# Minibinder design against a TPM domain-containing protein

The target is a TPM domain-containing protein from Actinomycetota.

Target sequence: MAGELKPLRARQERQVGRAVHEAEESTGLQICVYLGPGGEDPRRHAEQLFVTRGLHERPAVLVLVAPDARQVEIVTAADARQRVTDADAQGVVTLMTQRFAAGDLIGGLLAGIAKIADAAGPGQGSGEELPDLLQG

Starting binder: QASYTFDAFLDEKGNLVIILRRRDADGLSLSTIFVASLTDDDEPRRFRAGNIEVTYRIRRISPDRLEVTVTVTEREDNGEERAATVEFEIER

Predicted starting complex, target first:
Amino acid sequence: MAGELKPLRARQERQVGRAVHEAEESTGLQICVYLGPGGEDPRRHAEQLFVTRGLHERPAVLVLVAPDARQVEIVTAADARQRVTDADAQGVVTLMTQRFAAGDLIGGLLAGIAKIADAAGPGQGSGEELPDLLQG
Amino acid sequence: QASYTFDAFLDEKGNLVIILRRRDADGLSLSTIFVASLTDDDEPRRFRAGNIEVTYRIRRISPDRLEVTVTVTEREDNGEERAATVEFEIER
Repeated sequence: MAGELKPLRARQERQVGRAVHEAEESTGLQICVYLGPGGEDPRRHAEQLFVTRGLHERPAVLVLVAPDARQVEIVTAADARQRVTDADAQGVVTLMTQRFAAGDLIGGLLAGIAKIADAAGPGQGSGEELPDLLQG
Repeated sequence: QASYTFDAFLDEKGNLVIILRRRDADGLSLSTIFVASLTDDDEPRRFRAGNIEVTYRIRRISPDRLEVTVTVTEREDNGEERAATVEFEIER
């Protein structure tokens, strides 16, 4: 009962959304952050969300974040994986989960997004955007 | 030390979606998703995702059935290559 993930406050939601948008502008990747419970199979949940949101049709990265469970799942389109490698993704997961364990949800989200952008480097996207932050 | 598993299905538009899942010794969960146009010619197609190269071929078995062959080759920093091949069928 206690320990369910609470929604971000409106200010926090805007802060994360701006960070994602800025990362998308600088890298040219579509970046989506899902914040919510991981469920019984968080990786499959992330994969299903990736496809149902149409991210597989573009160079995209999805980060599923279940901070209370210290779970971060990363899904990339094949094009995006060339820029955000498995090693980069591992670093993002480690950074975020360490911040969540220290009670720093917003800091973890912002730092993780920045690390993805740093790994990907500058680039240009297609111009079509999907919602940047999803909460479940 | 890394291992890969595959999954594949058709999306709502009829494209082939291939999910490549990497699991390392620490249990890290990473997924890469490939999208391929559905075709019934026997020409192999190739995609690169970082140090991974995916080759796939789609063949029509019958009006409603396709056979997909996927080979994944991983090149490590030391120049070694590892490959795995999976075959499966899709019913449309």

All structures and outcomes here come from computed predictions, not measurements.

## Trial 1: L30I/F34L

On the binder's third strand, Leu30 rests against the target's Asp86 and Ala89, and Phe34 against its Ala78. The predicted outcome of L30I/F34L for engagement of the target is essentially no change, so the starting design remains the template, the design on which changes are tried. Ile30 and Leu34 keep the same partners, suggesting that both sites tolerate a similar hydrophobic side chain.

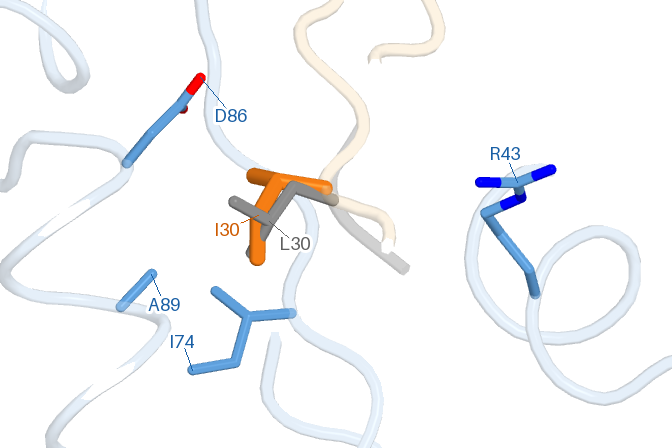
L30I beside target Arg43, Ile74, Asp86 and Ala89, with the old side chain gray, the new one orange and target residues blue. Dashes in these pictures mark polar contacts in a single prediction; the text counts only contacts that most of the models share.

## Trial 2: T32V/G50D/I52L/E74L

The binder's Thr32 hydrogen-bonds to target Thr76 and Arg81. Ile52 leans on that arginine, Gly50 grazes it, and Glu74 has no steady partner. T32V/G50D/I52L/E74L yields a binder predicted to grip the target less firmly than the template does. The variant cannot be placed with confidence. Losing the Thr32 hydroxyl is a plausible cause, though the other changes may contribute.

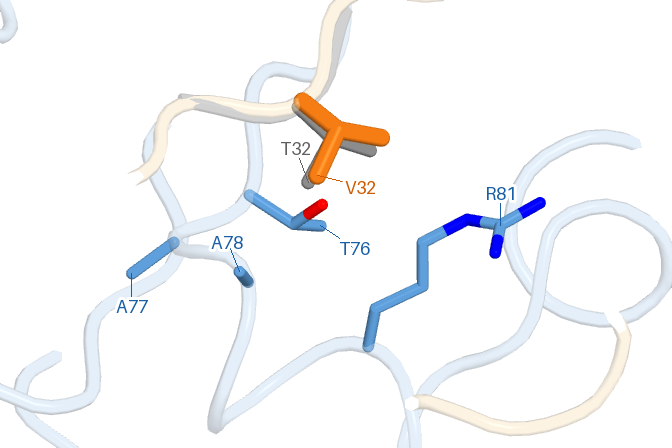
T32V with target Thr76, Ala77, Ala78 and Arg81.

## Trial 3: V17P/R23G/I33V/V35D

On the binder's second strand, Val17 brushes target Val51 and His56, and Arg23 lies near target Arg43. On the third, Ile33 contacts target Phe50 and Val75, and Val35 meets His56. Per the model, V17P/R23G/I33V/V35D probably impairs recognition of the target, and the template stays. Pro17, Val33 and Asp35 all touch His56, but the binder's Asp11 loses its hydrogen bond to that histidine. Proline lacks a backbone NH and may distort the sheet.

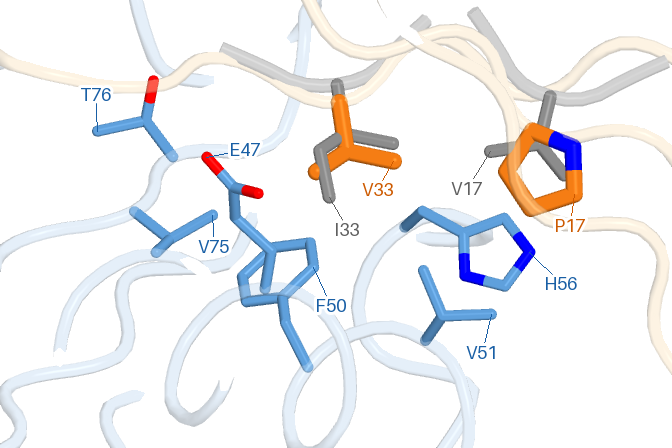
I33V and V17P near target Phe50, Val51, His56 and Val75.

## Trial 4: R21H/I33V/V35S/G50E

The binder's Arg21 forms a salt bridge with target Glu47 but sits close to the target's positive Arg43 and Arg44. Ile33 and Val35 cover the target patch around Phe50 and His56, while Gly50 lies in a loop by Arg81. The R21H/I33V/V35S/G50E variant and the template are predicted to bind about the same, so nothing carries forward. His21 hydrogen-bonds to Arg43, Ser35 bonds to the His56 backbone, and Val33 trades target Val75 for His56. Glu50 pairs with Arg81 but approaches target Asp86, so gains and costs may cancel.

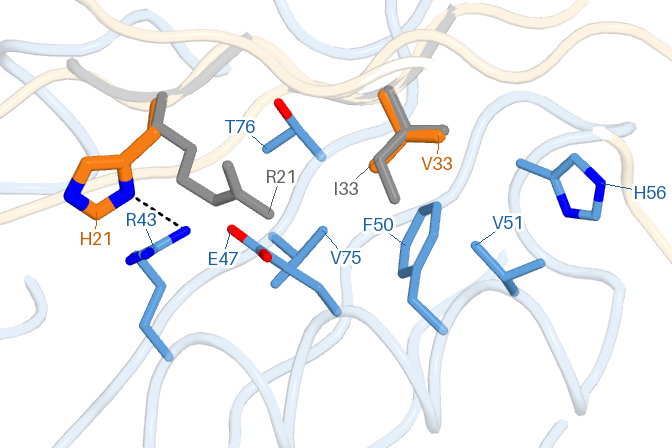
I33V and R21H with target Arg43, Glu47, Phe50, His56 and Val75.

## Trial 5: L28I/G50D

Leu28, on the binder's third strand, lies against target Gln90, and Gly50 skims target Arg81 and Gln82. The computed outcome of L28I/G50D for engagement of the target is an improvement, and this variant becomes the template. Ile28 only grazes the target's Gln90 and Thr94, and Asp50 finds no steady partner, so the contacts do not explain the gain.

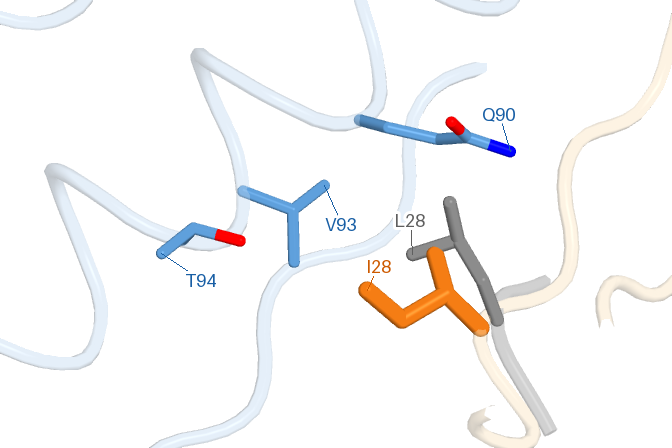
L28I beside target Gln90, Val93 and Thr94.

## Trial 6: R22N/S31E/I33L/V35A

The binder's Ser31 and Ile33 make backbone hydrogen bonds along the target from Ile74 to Ala78, and Ser31 also bonds to target Glu47. Arg22 pairs with target Asp86, and Val35 touches target His56. R22N/S31E/I33L/V35A yields a binder expected to grip far less firmly than the template, and it is dropped. No reliable pose emerges. Glu31 would put a longer, negative side chain beside Glu47, which could disrupt the strand pairing.

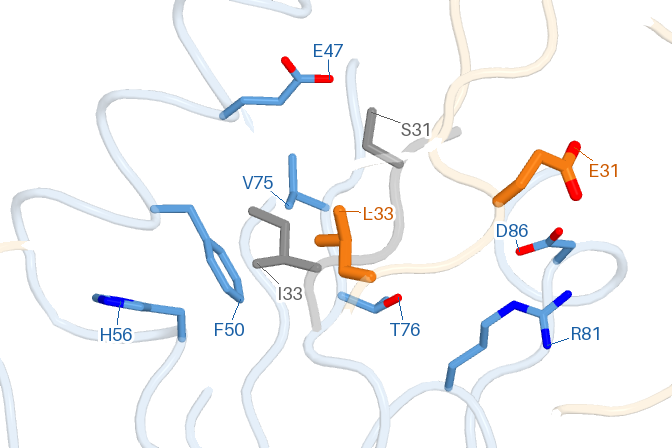
I33L and S31E laid onto the earlier design's pose, near target Glu47, Phe50, Val75 and Thr76.

## Trial 7: T5E/R21H/I33V/I52L

In this template, Thr5 and Ile52 make no steady target contact. Arg21 still faces the target's Arg43, Arg44 and Glu47, and Ile33 its Phe50 and Val75. Per the model, T5E/R21H/I33V/I52L probably enhances recognition of the target, and all four changes are kept. Glu5 forms a salt bridge with Arg43, His21 hydrogen-bonds to it, Val33 preserves the backbone pairing, and Leu52 reaches target Arg81. Less positive charge facing Arg43 plausibly helps. R21H/I33V also appears in the neutral trial 4, which hints at Glu5 or Leu52 without isolating either.

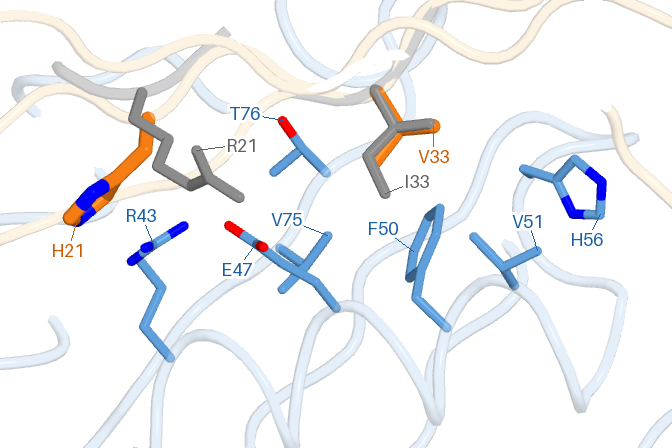
I33V and R21H among target Arg43, Glu47, Phe50 and Val75.

## Trial 8: R22E/D26Q/L30Q/E74K

The binder's Arg22 now only brushes target Asp86 and Gln90, while Leu30 rests on both and on target Ala89. Asp26 and Glu74 have no steady partners. Set against the template, the R22E/D26Q/L30Q/E74K variant is predicted to bind tighter, and it takes over. Glu22 and the previously introduced Asp50 form salt bridges with target Arg81, while Lys74 pairs with Asp86 and Gln30 hydrogen-bonds to it. Together they appear to complement the target's neighbouring positive and negative charges.

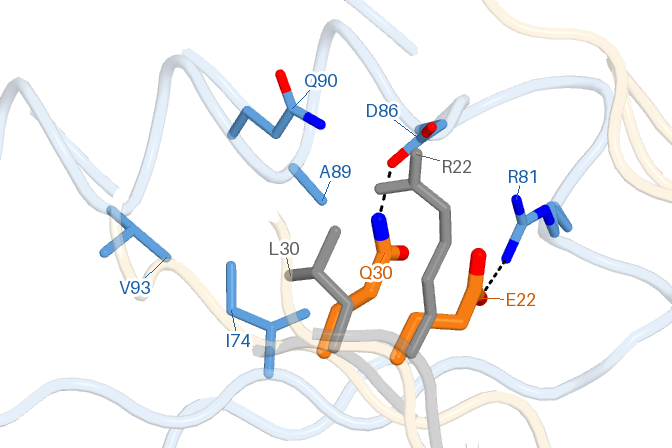
L30Q and R22E with target Arg81, Asp86, Ala89 and Gln90.

## Trial 9: E5K/K13D/E22F/A49V

The binder's Glu5, Lys13 and Glu22 form salt bridges with target Arg43, Glu57 and Arg81 respectively, and Ala49 sits against Arg81. The modelled outcome of E5K/K13D/E22F/A49V for engagement of the target is a large loss, leaving the template in place. The variant's position is uncertain. Two attractions would become repulsions and another would vanish, which likely accounts for much of the damage.

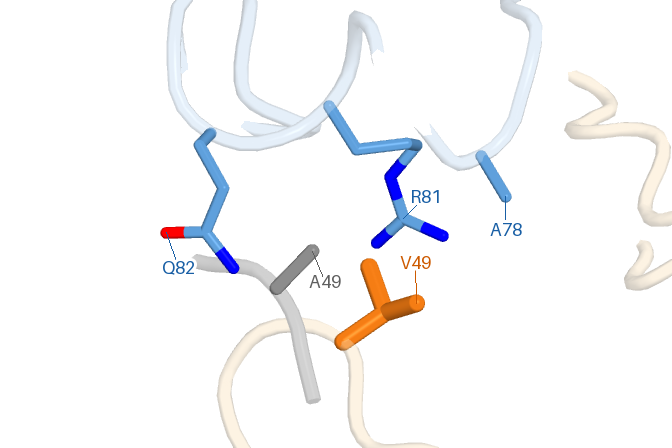
A49V beside target Ala78, Arg81 and Gln82.

## Trial 10: E5A/F34Y

Glu5, on the binder's first strand, pairs with target Arg43, and Phe34 lies on target Ala78. E5A/F34Y yields a binder predicted to grip less firmly than the template, so neither change is kept. Tyr34 retains the Ala78 contact, whereas Ala5 makes none. The missing salt bridge is the simplest explanation, although a cost from the tyrosine hydroxyl cannot be excluded.

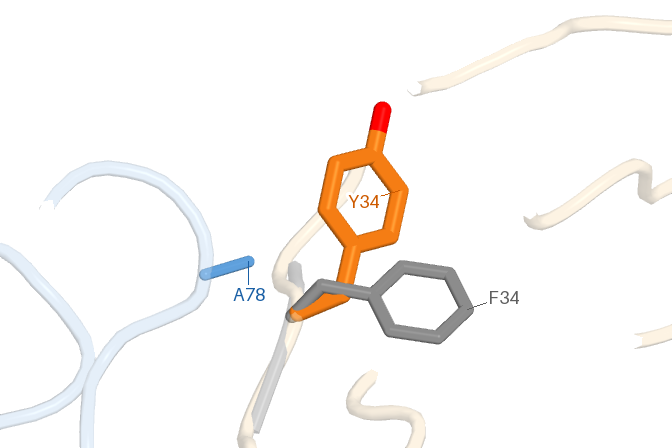
F34Y next to target Ala78.

## Trial 11: H21F/E22D/L52Q/K74E

The binder's His21 touches target Arg43, Glu22 and Leu52 engage target Arg81, and Lys74 pairs with target Asp86. Per the model, H21F/E22D/L52Q/K74E probably impairs recognition, and the template stands. Phe21 still meets Arg43 and Gln52 hydrogen-bonds to Arg81, but Asp22 and Glu74 are disengaged. The binder's Asp50 and Asn51 also lose their bonds to Arg81. Aspartate may be too short at position 22, and Glu74 has the same charge as Asp86.

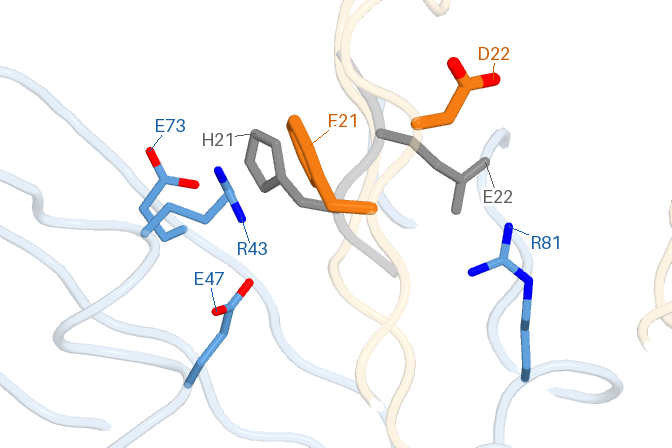
H21F and E22D with target Arg43, Glu47, Glu73 and Arg81.

## Trial 12: I19V/I28T/A49M/L52I

The binder's Ile19 contacts target Glu47, Ile28 now covers target Gln90 and Val93, and Ala49 and Leu52 touch target Arg81. The I19V/I28T/A49M/L52I variant is predicted to bind far more weakly than the template and is discarded. Val19 keeps its partner, Thr28 hydrogen-bonds to Gln90 but leaves Val93, Met49 adds target Ala78, and Ile52 nearly loses Arg81. The binder's Glu5 salt bridge and Gln30 hydrogen bond also disappear. Reduced hydrophobic cover and extra bulk at position 49 may shift the fit.

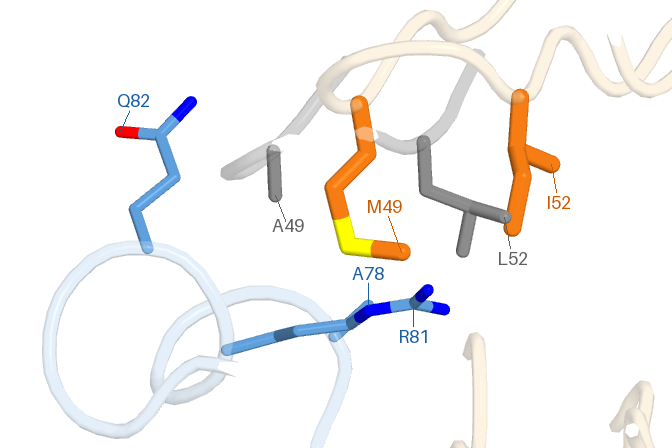
A49M and L52I near target Ala78, Arg81 and Gln82.

## Trial 13: D24N/V35S/S37P/R45V

The binder's Asp24 grazes target Gln90 and Val35 rests on target His56, while Ser37 and Arg45 make no steady contact. The predicted outcome of D24N/V35S/S37P/R45V for engagement of the target is an improvement, making this the template. Asn24 hydrogen-bonds to Gln90, and Ser35 largely withdraws from His56 as the binder's Val33 settles against it. The new bond may help, and Pro37 could stiffen its loop, but the effects cannot be separated.

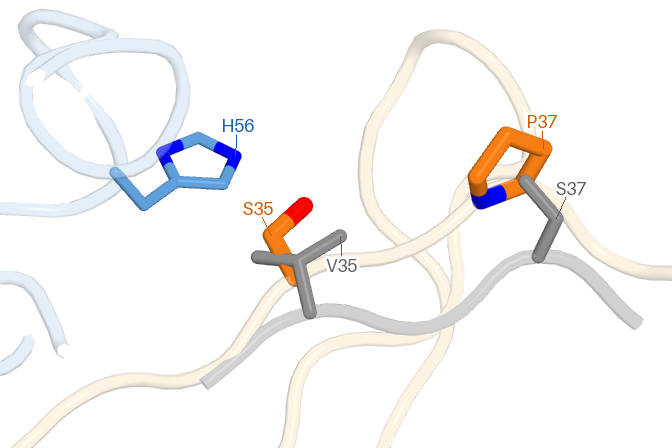
V35S and S37P with target His56.

## Trial 14: K13Y/I28S

Lys13, in a binder loop, forms a salt bridge with target Glu57, and Ile28 lies on the target helix bearing Gln90 and Val93. K13Y/I28S yields a binder computed to grip far less firmly than the template, and it is set aside. Tyr13 scarcely reaches Glu57, Ser28 has no steady partner, and the binder's Glu5 loses target Arg43. Removing both a charge pair and a hydrophobic contact probably loosens separate parts of the interface.

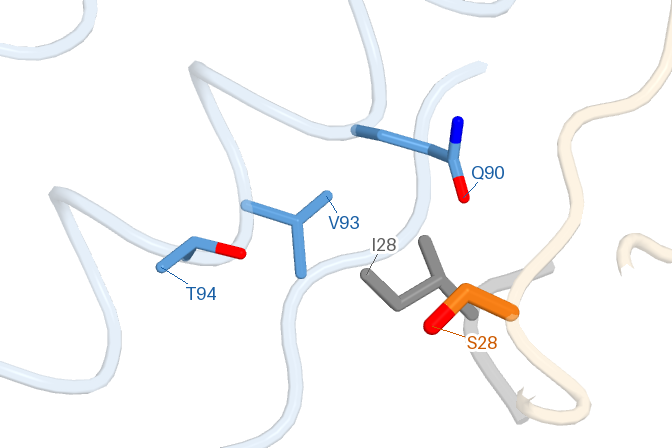
I28S beside target Gln90, Val93 and Thr94.

## Trial 15: D7Y/V17T/S29H/V33L

The binder's Asp7 skims target Arg44, and Val17 target Val51 and His56. Ser29 hydrogen-bonds to target Glu73, and Val33 sits against target Phe50 and His56. Per the model, D7Y/V17T/S29H/V33L probably impairs recognition severely, so the template is unchanged. Tyr7 bonds to target Glu47 and Leu33 adds target Val75, but Thr17 only grazes His56 and His29 loses the Glu73 bond. That loss, or removing an acid near Arg44, may outweigh the added contacts.

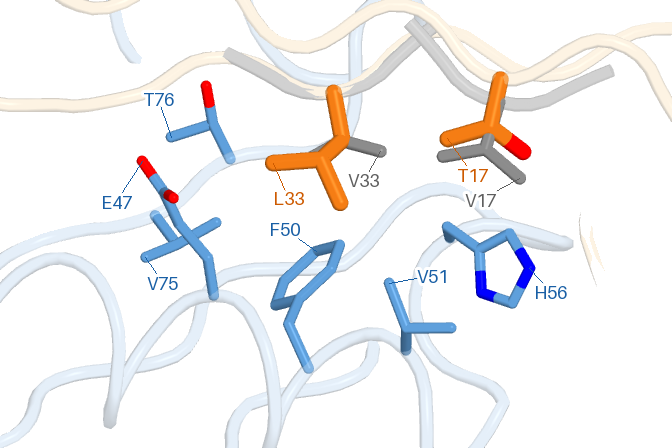
V33L and V17T near target Phe50, Val51, His56 and Val75.

## Trial 16: V17T/N24S/S31R/A49E

The binder's Ser31 pairs with the target strand and bonds to its Glu47, while Asn24 bonds to target Gln90. Ala49 touches target Ala78 and Arg81, and Val17 brushes target Val51 and His56. The V17T/N24S/S31R/A49E variant is expected to bind more weakly than the template and is not kept. The binder adopts a different pose, with Thr17 on the target's His21 and the other new residues disengaged. Arginine may be too large for the space Ser31 occupies.

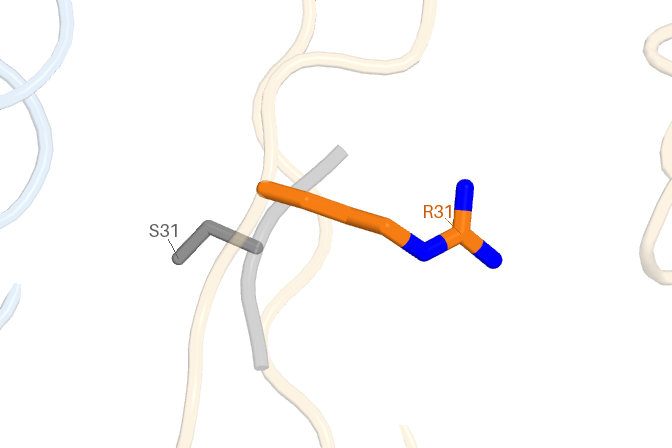
S31R with the old binder laid onto the new pose, where no target residue is close enough to draw.

## Trial 17: E5Q/E22Q/S35Y/R46E

The binder's Glu5 and Glu22 pair with target Arg43 and Arg81, Ser35 lightly touches target His56, and Arg46 has no steady partner. The computed outcome of E5Q/E22Q/S35Y/R46E for engagement of the target is a large loss, and the template stays. The binder relocates: Tyr35 meets target Arg70, Thr97 and Phe100, and Gln22 bonds to Arg43. Glutamine keeps glutamate's size without its charge, so lost salt bridges may underlie the move, as may the bulk of Tyr35.

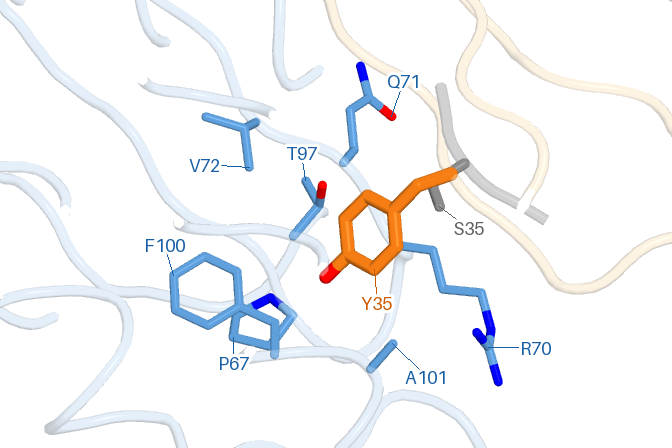
S35Y with the old binder laid onto the new pose, near target Arg70, Thr97 and Phe100.

## Trial 18: E5Y/D7S/F9K/E22L

Along the binder's first strand, Glu5 pairs with target Arg43, Asp7 skims target Arg44, and Phe9 rests on target Val51. Glu22 pairs with target Arg81. E5Y/D7S/F9K/E22L yields a binder predicted to grip far less firmly than the template, and it is dropped. Tyr5 hardly reaches Arg43, Ser7 and Lys9 lack partners, and Leu22 lies against target Asp86. The binder's Asp50 also loses its bridge to Arg81, so poorly compensated target arginines are a likely cause.

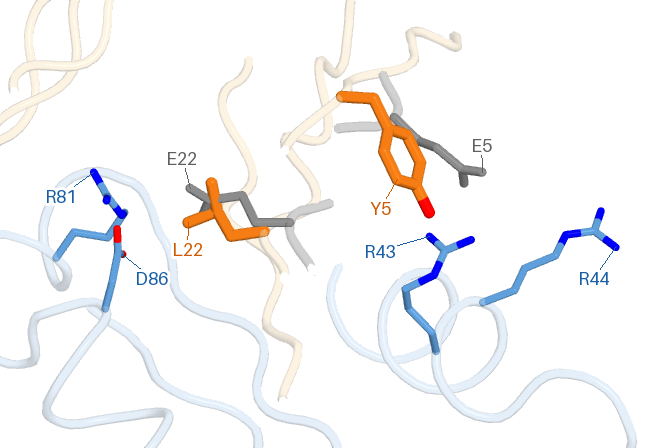
E22L and E5Y with target Arg43, Arg44, Arg81 and Asp86.

## The final design and what the target favors

The best design comes from trial 13 and is predicted to bind far better than the start. It combines L28I/G50D, T5E/R21H/I33V/I52L, R22E/D26Q/L30Q/E74K and D24N/V35S/S37P/R45V.

Final binder: QASYEFDAFLDEKGNLVIILHERNAQGISQSTVFSAPLTDDDEPVRFRADNLEVTYRIRRISPDRLEVTVTVTKREDNGEERAATVEFEIER

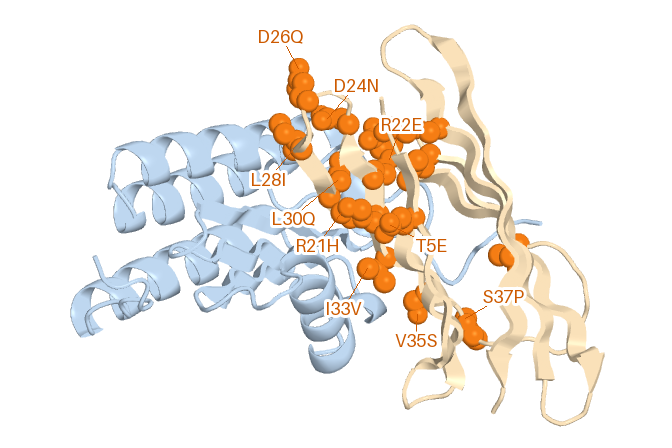
The final complex, with the target pale blue, the binder pale orange and side chains that differ from the start as orange spheres.

Every trial combines changes, so preferences at single positions are inferences. The predictions favor a binder strand whose backbone pairs with target Ile74, Thr76 and Ala78. Compact side chains suit this strand: Ser29, Ser31 and Thr32 offer hydroxyls to target Glu73, Glu47 and Arg81 respectively, and Val33 fits against target Phe50 and His56.

Around that strand, the predictions favor matched charges and polar partners. Target Arg43 takes Glu5 and His21, and target Glu57 takes Lys13. Target Arg81 takes Glu22 and Asp50, with Ala49, Asn51 and Leu52 alongside, while target Asp86 takes Lys74 and Gln30. Hydrophobic Phe9 and Ile28 cover target Val51 and Val93, and Asn24 bonds to target Gln90.

The predictions disfavor designs that remove the binder's glutamates at 5 and 22, replace its lysines at 13 and 74, make position 28 small and polar, or enlarge positions 29, 31 and 49.